# Fitting an antibody to a PilZ domain

The surface this antibody Fv covers runs across several strands of its target, over a glycine-containing turn and onto a helix. The target is a PilZ domain-containing protein from Sphingomonadales.

Target sequence: MERRQNDRVTAHYDAEVRYRSGQKLKLPVLDISLGGCMVDARSWAIRPGEDLFIKLPGLASRPAKVVWIEDRKAGIAFEELLYEPTLEHLSRLAA

Starting antibody: VH: EVTLKESGPALVKPTQTLTLTCTFSGFKLTIGFDRIGWIRQPPGKALEWLANINNNDKKFYNPSLKNRLTISKDTSKNQVVLTMTNMDPVDTATYYCARLLFSFYLVWGQGTMVTVSS VL: DIQMTQSPSSLSASVGDRVTITCLASEDISYLLAWYQQKPGKAPKLLIYAADILLSGVPSRFSGSGSGTDYTLTISSLQPEDFATYYCQQSSLRSSTFGGGTKVEIK

Computed backbone of the complex, before any changes:
């Protein structure tokens, strides 16, 4: 059984994040849960605590908050939880 | 719809090993950022985190107890197992498993009371 | 590991009072803080996550605030059903830690 070097790194689709009067970025989604996602922050100069909107494939844009940044990864918490079927669908896209 | 249930012995003698099983439904631990954690609560006392296990089999333990704890999963059975060695009467507590989503425990089992006595 | 110091350990207040509960982390936990309510004989129930995001269905009288090491749960107008013990909790990718709890008693 092959073992990955990172804890959890799968980038199969992008999240579109929007903040500050409409500035937009596309960031690879590395993992996702009902309550938030982890993205590859690349060279994104964002700080924890920043409010933003996030658009995931097939979903309307939704409000979210950056909660942590570490090693070019960012944790983004959704202001409303996803539904279980939505999470399952998005998780299959990431796999 | 998402549920977790703890099972295991209600009574354990000092020095024995406790094995608890968390059986869950309504989600799969093989997909996403989902985790299962174990938390205990001695009667009348605060919650104490024991261990977490991720869908990619990464395991994290309370440092004060890590030499006594082992967490594992069987995703085909929707189960997570906690083993705690060398039980002592001070380990008497209600043991919960809970679904950790991102950074918080959204869904908890009802808990199982474990008494450690001669 | 991260220590969570919660205060007060208990308080008594009247219906309608504004109640504040504080949680101090031993190091910066970067908004990775949740608040739980626990009633006797029951499992904890999540109220707030990511420091200030109110879980859907939780009454709006509950609010969270804070950053870095200092976090606060506020109940703006205490109701009889708010009698409970409240816990803060941090959870990083590597660990989880609960505060010692605050028992709220209603006169």
């Amino acid at each position: 059984m092959e073992r990955r070097q990172n804890d959890r790194v799968t980038a199969h689709y992008d999240a579109e994040v929007r903040y500050r009067s409409g500035q937009k970025l596309k960031l690879p989604v590395l993992d996702i849960s009902l309550g938030g996602c982890m993205v590859d922050a690349r060279s994104w100069a964002i700080r924890p605590g920043e409010d933003l909107f996030i658009k995931l494939p097939g979903l309307a844009s939704r409000p979210a908050k950056v909660v942590w940044i570490e090693d070019r990864k960012a944790g983004i918490a959704f202001e409303e939880l996803l539904y279980e079927p939505t999470l399952e669908h998005l998780s299959r896209l990431a796999a | 719809e998402v549920t977790l249930k703890e099972s295991g012995p209600a009574l354990v003698k000092p020095t024995q090993t406790l094995t608890l099983t968390c059986t869950f439904s309504g989600f799969k631990l093989t997909i996403g950022f989902d985790r299962i954690g174990w938390i205990r609560q001695p009667p009348g006392k605060a919650l104490e985190w024991l261990a977490n296990i991720n869908n990619n089999d990464k395991k994290f333990y309370n440092p004060s107890l890590k030499n006594r704890l082992t967490i594992s999963k069987d995703t085909s059975k929707n189960q997570v197992v906690l083993t705690m060695t060398n039980m002592d009467p001070v380990d008497t507590a209600t043991y919960y498993c809970a679904r950790l989503l991102f950074s918080f425990y959204l869904v908890w089992g009802q808990g199982t009371m474990v008494t450690v006595s001669s | 590991d991260i220590q969570m110091t919660q205060s007060p350990s208990s308080l008594s207040a009247s219906v309608g009072d504004r109640v504040t509960i504080t949680c101090l982390a031993s190091e910066d936990i970067s908004y990775l803080l949740a608040w739980y309510q626990q009633k006797p004989g029951k499992a904890p129930k999540l109220l707030i996550y990511a420091a200030d995001i109110l879980l859907s269905g939780v009454p709006s009288r509950f609010s969270g605030s804070g950053s870095g090491t200092d976090y606060t749960l506020t109940i703006s107008s205490l109701q009889p059903e708010d009698f409970a013990t409240y816990y803060c909790q941090q959870s990083s990718l590597r660990s989880s830690t609960f505060g010692g709890g605050t028992k709220v008693e209603i006169k």

The structures and binding effects described here may be plausible, but all are computed, not measured. Antibody residues are marked HC (heavy chain) or LC (light chain) and numbered sequentially along each chain. Each step mutates the template, meaning the best design so far, and is compared with it.

## The strand beside CDR-H1

What comes of changing HC phenylalanine 33 to leucine? The phenylalanine lies against target Asp31, Ile32 and Ser33, and its backbone hydrogen-bonds to Asp31 and Ile32. Predicted affinity is higher, and this variant becomes the template. Leucine still touches Asp31 and Ile32, without those bonds, while HC Ile31 reaches target Leu87 and HC Phe102 reaches target Gly35. Removing the ring may let the neighboring residues settle closer.

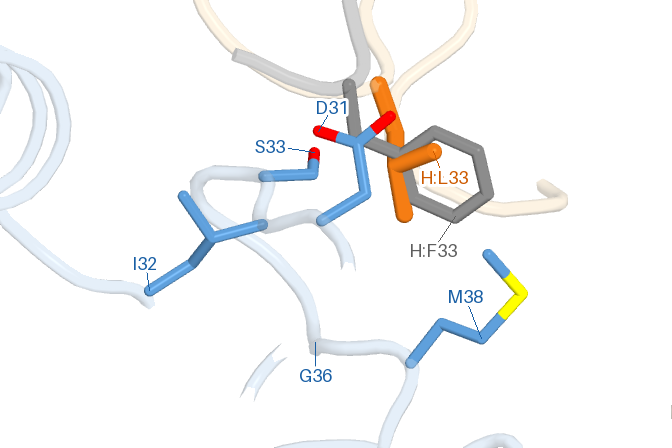
HC phenylalanine 33 to leucine, with the old side chain gray, the new one orange, and target Asp31, Ile32 and Ser33 blue. The close-ups each come from a single predicted structure, whose polar contacts are dashed; a bond that most other predictions lack is treated as absent in the text.

Does it matter if that side chain goes altogether, from HC leucine 33 to glycine? The leucine rests on target Asp31 and Ile32. Predicted affinity is about the same, and the template keeps leucine. Glycine gives up the packing but regains backbone hydrogen bonds to the same residues, which may be an even trade.

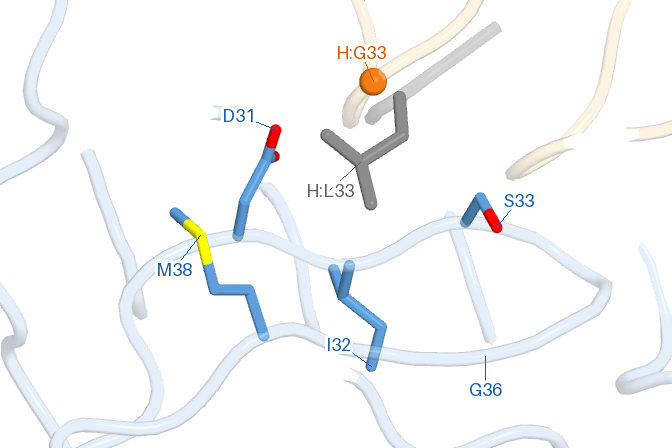
HC leucine 33 to glycine, beside target Asp31, Ile32 and Ser33.

## Around CDR-L2 and CDR-H3

How does the framework mutation of LC tyrosine 49 to tryptophan fare? The tyrosine hydrogen-bonds to the backbone of target Phe78 and leans on Leu81. The variant is far inferior by the score. Its placement on the target is too uncertain to read contacts from, though the missing hydroxyl and larger ring are plausible causes.

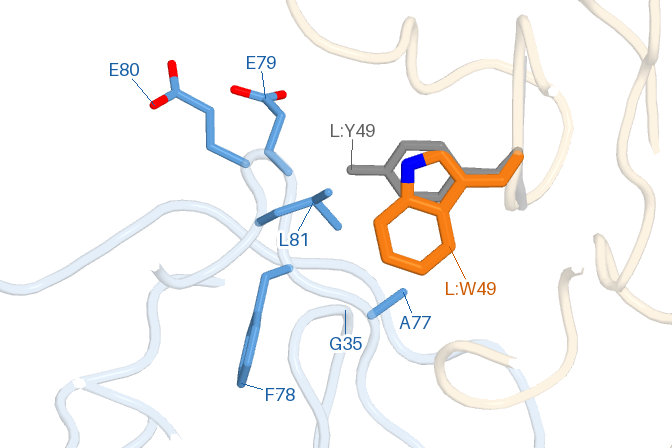
LC tyrosine 49 to tryptophan, near target Phe78, Glu79 and Leu81.

What about LC aspartate 52 to tryptophan? The aspartate forms a salt bridge with target Lys65. Predicted affinity is much lower. Tryptophan lies against Lys65 and Glu79, but the salt bridge disappears, as does the hydrogen bond from the LC Ala50 backbone to Lys65. Added surface apparently cannot replace the lysine's polar partners.

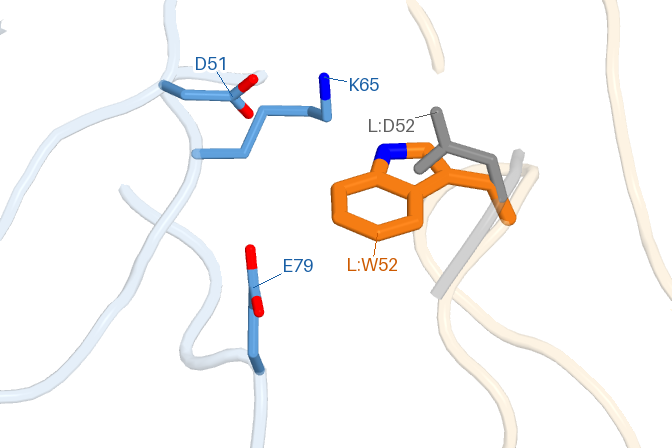
LC aspartate 52 to tryptophan, with target Asp51, Lys65 and Glu79.

What follows from mutating HC phenylalanine 102 to serine? The ring sits among target Gly35, Gly36, Cys37, Val67, Gly75, Ile76 and Ala77. By the score, this step is far inferior. Serine only grazes target Ser33, and HC Phe104 loses contact with Gly35. Glycines leave the target's backbone open to a flat ring, and a small polar side chain probably leaves that space unfilled.

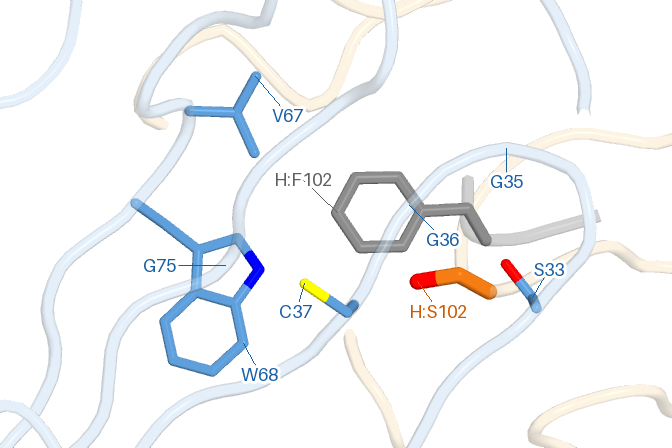
HC phenylalanine 102 to serine, among target Ser33, Gly35, Gly36, Val67 and Gly75.

What happens when HC phenylalanine 104 to tyrosine is paired with LC serine 30 to aspartate? The phenylalanine touches target Gly35 and Leu81, and the serine hydrogen-bonds to the backbone of target Val67. Predicted affinity is much lower, and no reliable model of the complex emerges. A hydroxyl in a nonpolar spot or a carboxylate near a backbone carbonyl could each be costly, but the step cannot separate them.

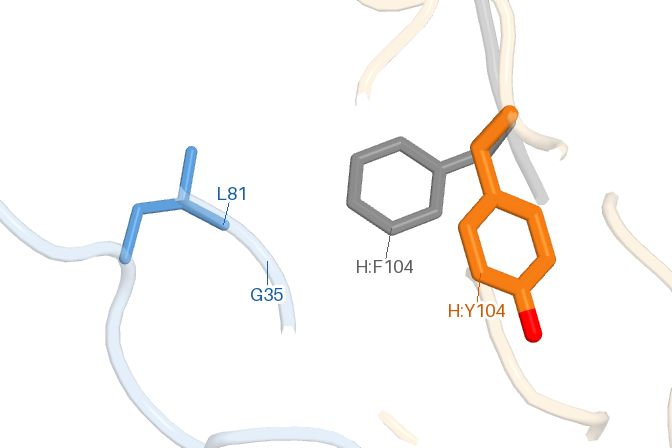
HC phenylalanine 104 to tyrosine near target Gly35 and Leu81, with the variant laid onto the template's pose.

## The helix and the strand facing CDR-L1

How do HC threonine 30 to leucine and HC isoleucine 31 to phenylalanine do together? The threonine has no lasting contact with the target, and the isoleucine touches target Leu87. Predicted affinity is much higher, and both mutations enter the template. HC Leu30 lies on target Glu88 and Ser91, while HC Phe31 spans Ile32, Leu87, Leu90 and Ser91. Fuller hydrophobic cover of the helix and adjoining strand probably explains the gain, although neither mutation can be credited alone.

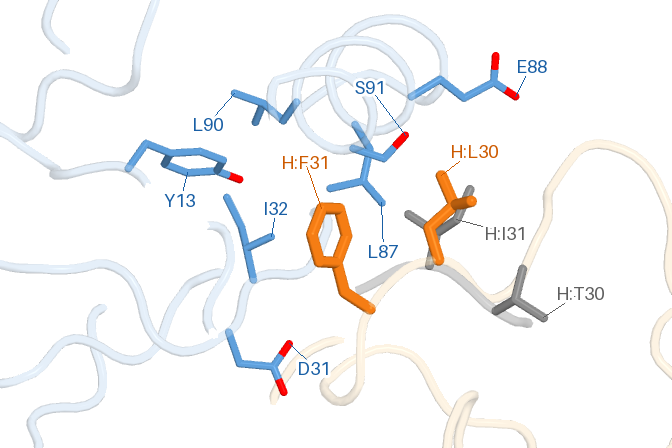
HC threonine 30 to leucine and isoleucine 31 to phenylalanine, with target Ile32, Leu87, Glu88, Leu90 and Ser91.

What is the effect of LC leucine 32 to arginine? The leucine contacts target Val67 and Trp68. The variant is superior by the score and becomes the template. Arginine gives up Val67, stays against Trp68 and forms a salt bridge with target Glu70. In addition, LC Ser30 meets Trp68 and LC Tyr31 meets target Lys65. Arginine likely suits this spot because it can lie along an aromatic ring while carrying its charge to an acid.

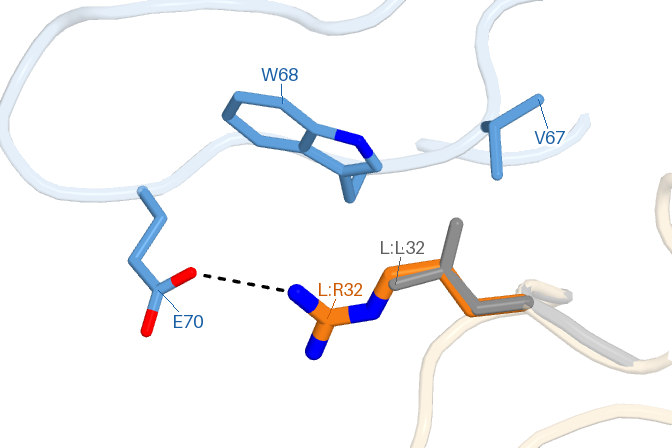
LC leucine 32 to arginine, beside target Val67, Trp68 and Glu70.

## CDR-H2 and the rim

Does anything change with HC asparagine 56 to tryptophan plus LC tyrosine 31 to phenylalanine? The asparagine makes no consistent contact, while the tyrosine covers target Pro48, Gly49, Lys65 and Val67. Predicted affinity is essentially unchanged, so neither is kept. LC Phe31 covers the same residues, suggesting that the hydroxyl is dispensable. HC Trp56 touches target Val9 and Asp31, HC Phe31 reaches Val9 and HC Leu30 reaches Leu87, all without evident net benefit.

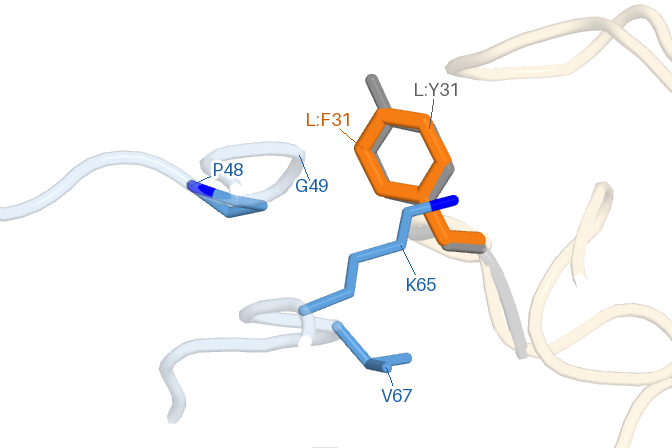
LC tyrosine 31 to phenylalanine, against target Pro48, Gly49, Lys65 and Val67.

And HC aspartate 57 to threonine? The aspartate only brushes target Arg4. The two designs are about level by the score, and the template stands. Threonine finds no stable partner on the target, and there was probably little to lose at this edge.

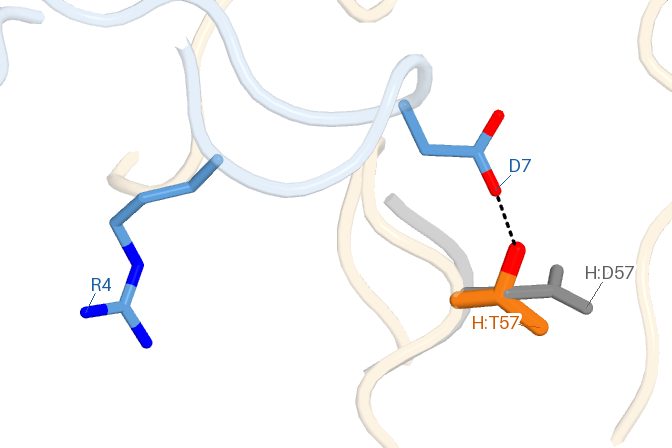
HC aspartate 57 to threonine, near target Arg4 and Asp7.

## Charged residues near the helix

What does the mutation of HC arginine 99 to lysine do? The arginine forms a salt bridge with target Glu84. Predicted affinity is much lower, although the charge is conserved. Lysine holds no persistent contact with the target, and HC Phe104 comes away from target Gly35. The bridge seems to need arginine's longer reach and broad guanidinium group.

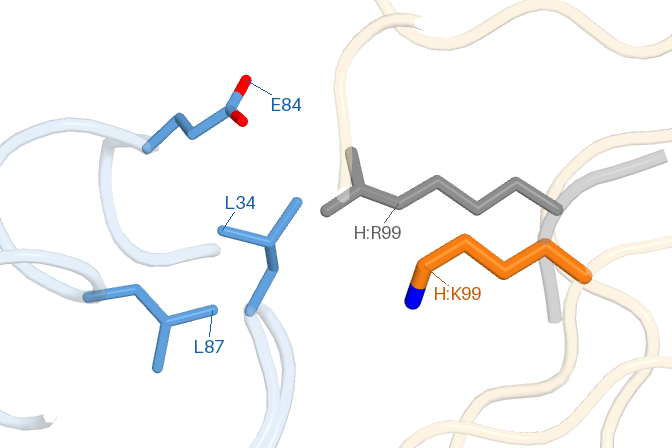
HC arginine 99 to lysine, with target Leu34, Glu84 and Leu87.

How does the design respond to HC aspartate 34 to isoleucine? The aspartate makes only glancing contact with target Leu87. The result is far inferior by the score. Isoleucine does not engage the target, and the antibody shifts: HC Leu30 leaves target Ser91, and HC Phe31 leaves Ile32 and Leu87. HC Leu33 moves onto Leu87 and Ser91, and HC Arg35 forms a salt bridge with target Asp31. The aspartate may therefore help to position CDR-H1.

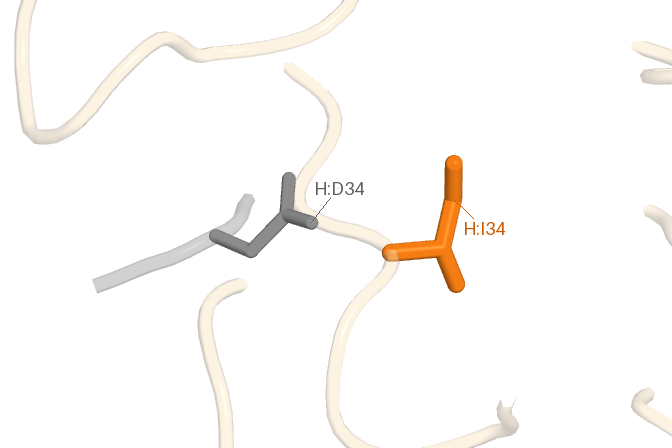
HC aspartate 34 to isoleucine, with the template antibody laid onto the variant's pose.

## Across both chains' contact surfaces

What does HC asparagine 56 to tyrosine do on its own? The asparagine has no regular target partner. Predicted affinity stays about where it was, and asparagine remains. Tyrosine skims target Arg8 and Asp31, and HC Leu30 picks up target Leu87. The ring is probably too peripheral to matter.

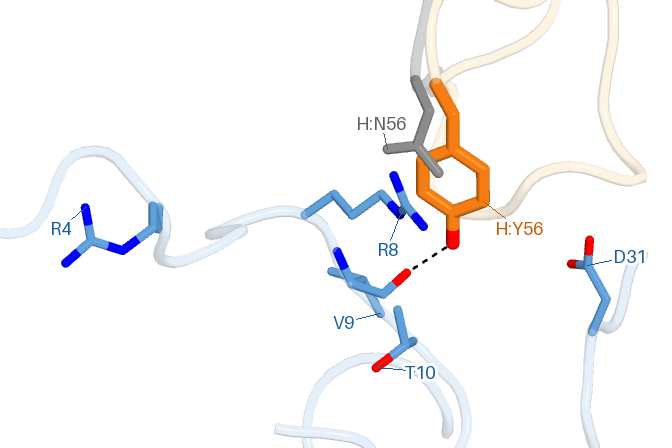
HC asparagine 56 to tyrosine, near target Arg8, Val9 and Asp31.

Where does HC leucine 33 to threonine lead? In this template, the leucine touches target Asp31, Ile32 and Cys37, and its backbone hydrogen-bonds to Asp31. Predicted affinity is lower. Threonine keeps the Asp31 contacts and bonds to the Ile32 backbone, but no longer packs against Ile32 or Cys37. LC Ser30 also loses target Trp68, and LC Ile53 loses target Lys65. Since glycine is tolerated in an earlier template, lost bulk is an incomplete explanation, and threonine's polar, beta-branched side chain may itself fit poorly.

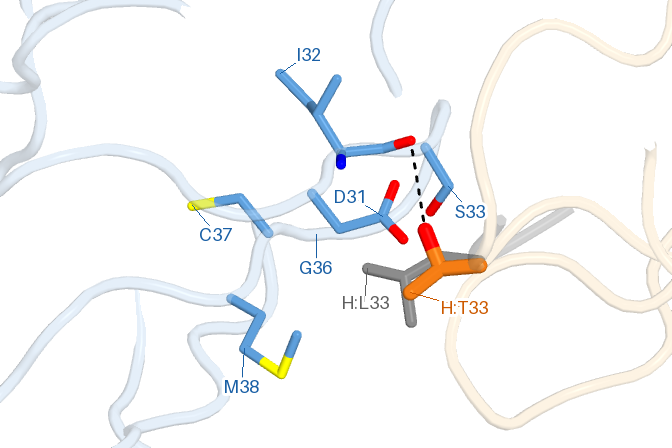
HC leucine 33 to threonine, beside target Asp31, Ile32 and Cys37.

What if HC asparagine 56 to tyrosine comes with LC isoleucine 53 to arginine? The asparagine has no settled contact, and the isoleucine rests on target Lys65 and Glu79. By the score, the pair is far inferior. Arginine keeps those contacts and forms a salt bridge with target Asp51, but brings its positive charge close to Lys65, which LC Tyr31 stops touching. HC Tyr56 again skims target Asp31, and HC Leu30 gains Leu87. Because the tyrosine is neutral alone, the arginine is the likely cause, perhaps through repulsion.

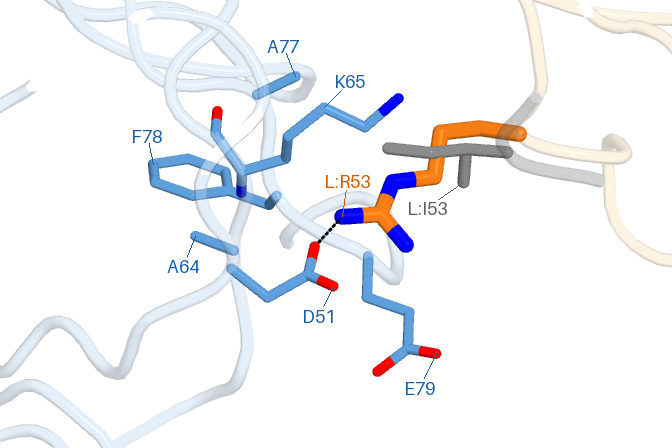
LC isoleucine 53 to arginine, with target Asp51, Lys65 and Glu79.

What results from HC phenylalanine 31 to proline together with HC phenylalanine 104 to tyrosine? The first ring contacts target Ile32, Leu87, Leu90 and Ser91, and the second Gly35 and Leu81. Predicted affinity is much lower. The antibody sits differently, with HC Pro31 just reaching target Gly35 and Leu81, and HC Tyr104 grazing Asp31 and Met38. Proline removes an aromatic ring and may distort the loop. HC Tyr104 is suspect too, having appeared in another poor pair, but neither mutation is isolated.

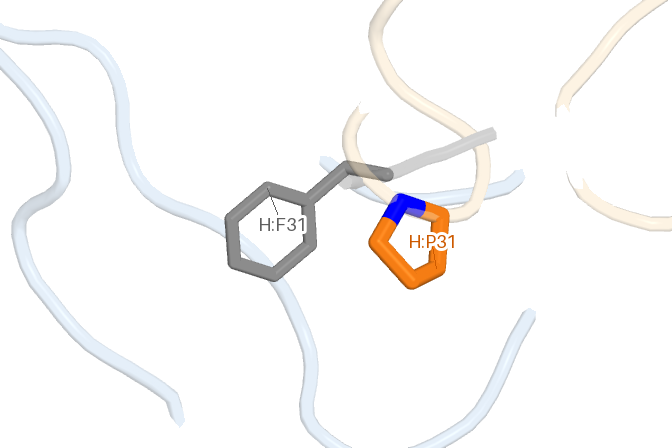
HC phenylalanine 31 to proline, with the template antibody laid onto the variant's pose.

How does LC tyrosine 49 to tryptophan fare on the current template? Here the tyrosine hydrogen-bonds to the backbone of target Phe78 and Glu79 and touches Leu81. The variant is inferior by the score. Tryptophan retains Leu81 but loses the hydrogen bonds, which suggests that the hydroxyl matters in both templates.

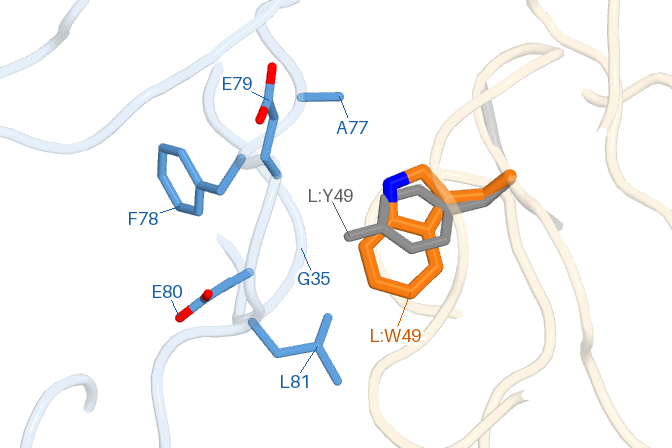
LC tyrosine 49 to tryptophan, beside target Phe78, Glu79 and Leu81.

## The whole interface

The best design carries HC threonine 30 to leucine, HC isoleucine 31 to phenylalanine, HC phenylalanine 33 to leucine and LC leucine 32 to arginine. Its predicted affinity is much higher than the starting antibody's, and its interface is modelled with confidence.

Final antibody: VH: EVTLKESGPALVKPTQTLTLTCTFSGFKLLFGLDRIGWIRQPPGKALEWLANINNNDKKFYNPSLKNRLTISKDTSKNQVVLTMTNMDPVDTATYYCARLLFSFYLVWGQGTMVTVSS VL: DIQMTQSPSSLSASVGDRVTITCLASEDISYRLAWYQQKPGKAPKLLIYAADILLSGVPSRFSGSGSGTDYTLTISSLQPEDFATYYCQQSSLRSSTFGGGTKVEIK

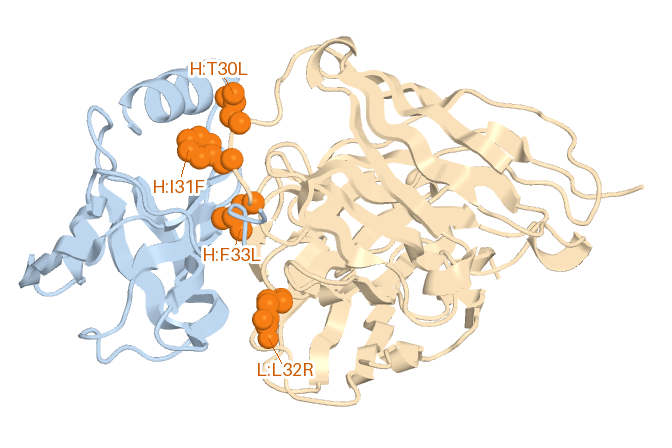
The final complex, with the target pale blue, the antibody pale orange and side chains that differ from the start as orange spheres.

The predictions favor a hydrophobic center, with HC Phe102 on the target's glycine-rich patch and HC Phe104 against Gly35 and Leu81. They also favor large nonpolar side chains on the helix, supplied jointly by HC Leu30 and Phe31. At HC position 33, leucine ranks above phenylalanine and threonine, and glycine does about as well as leucine.

Around that center, they favor closely matched polar partners: HC Arg99 for target Glu84, LC Arg32 for target Glu70, LC Asp52 for target Lys65, and LC Tyr49 for the target backbone at Phe78 and Glu79. HC Asp34 is worth keeping despite its faint contact, whereas the mutations tried at HC positions 56 and 57 appear to offer little.

The predictions argue against shrinking the central ring, substituting lysine for HC Arg99, exchanging polar partners for tryptophan, or placing a positive charge beside target Lys65. Proline at HC position 31, tyrosine at HC position 104 and aspartate at LC position 30 also call for caution, though each is seen only in combination.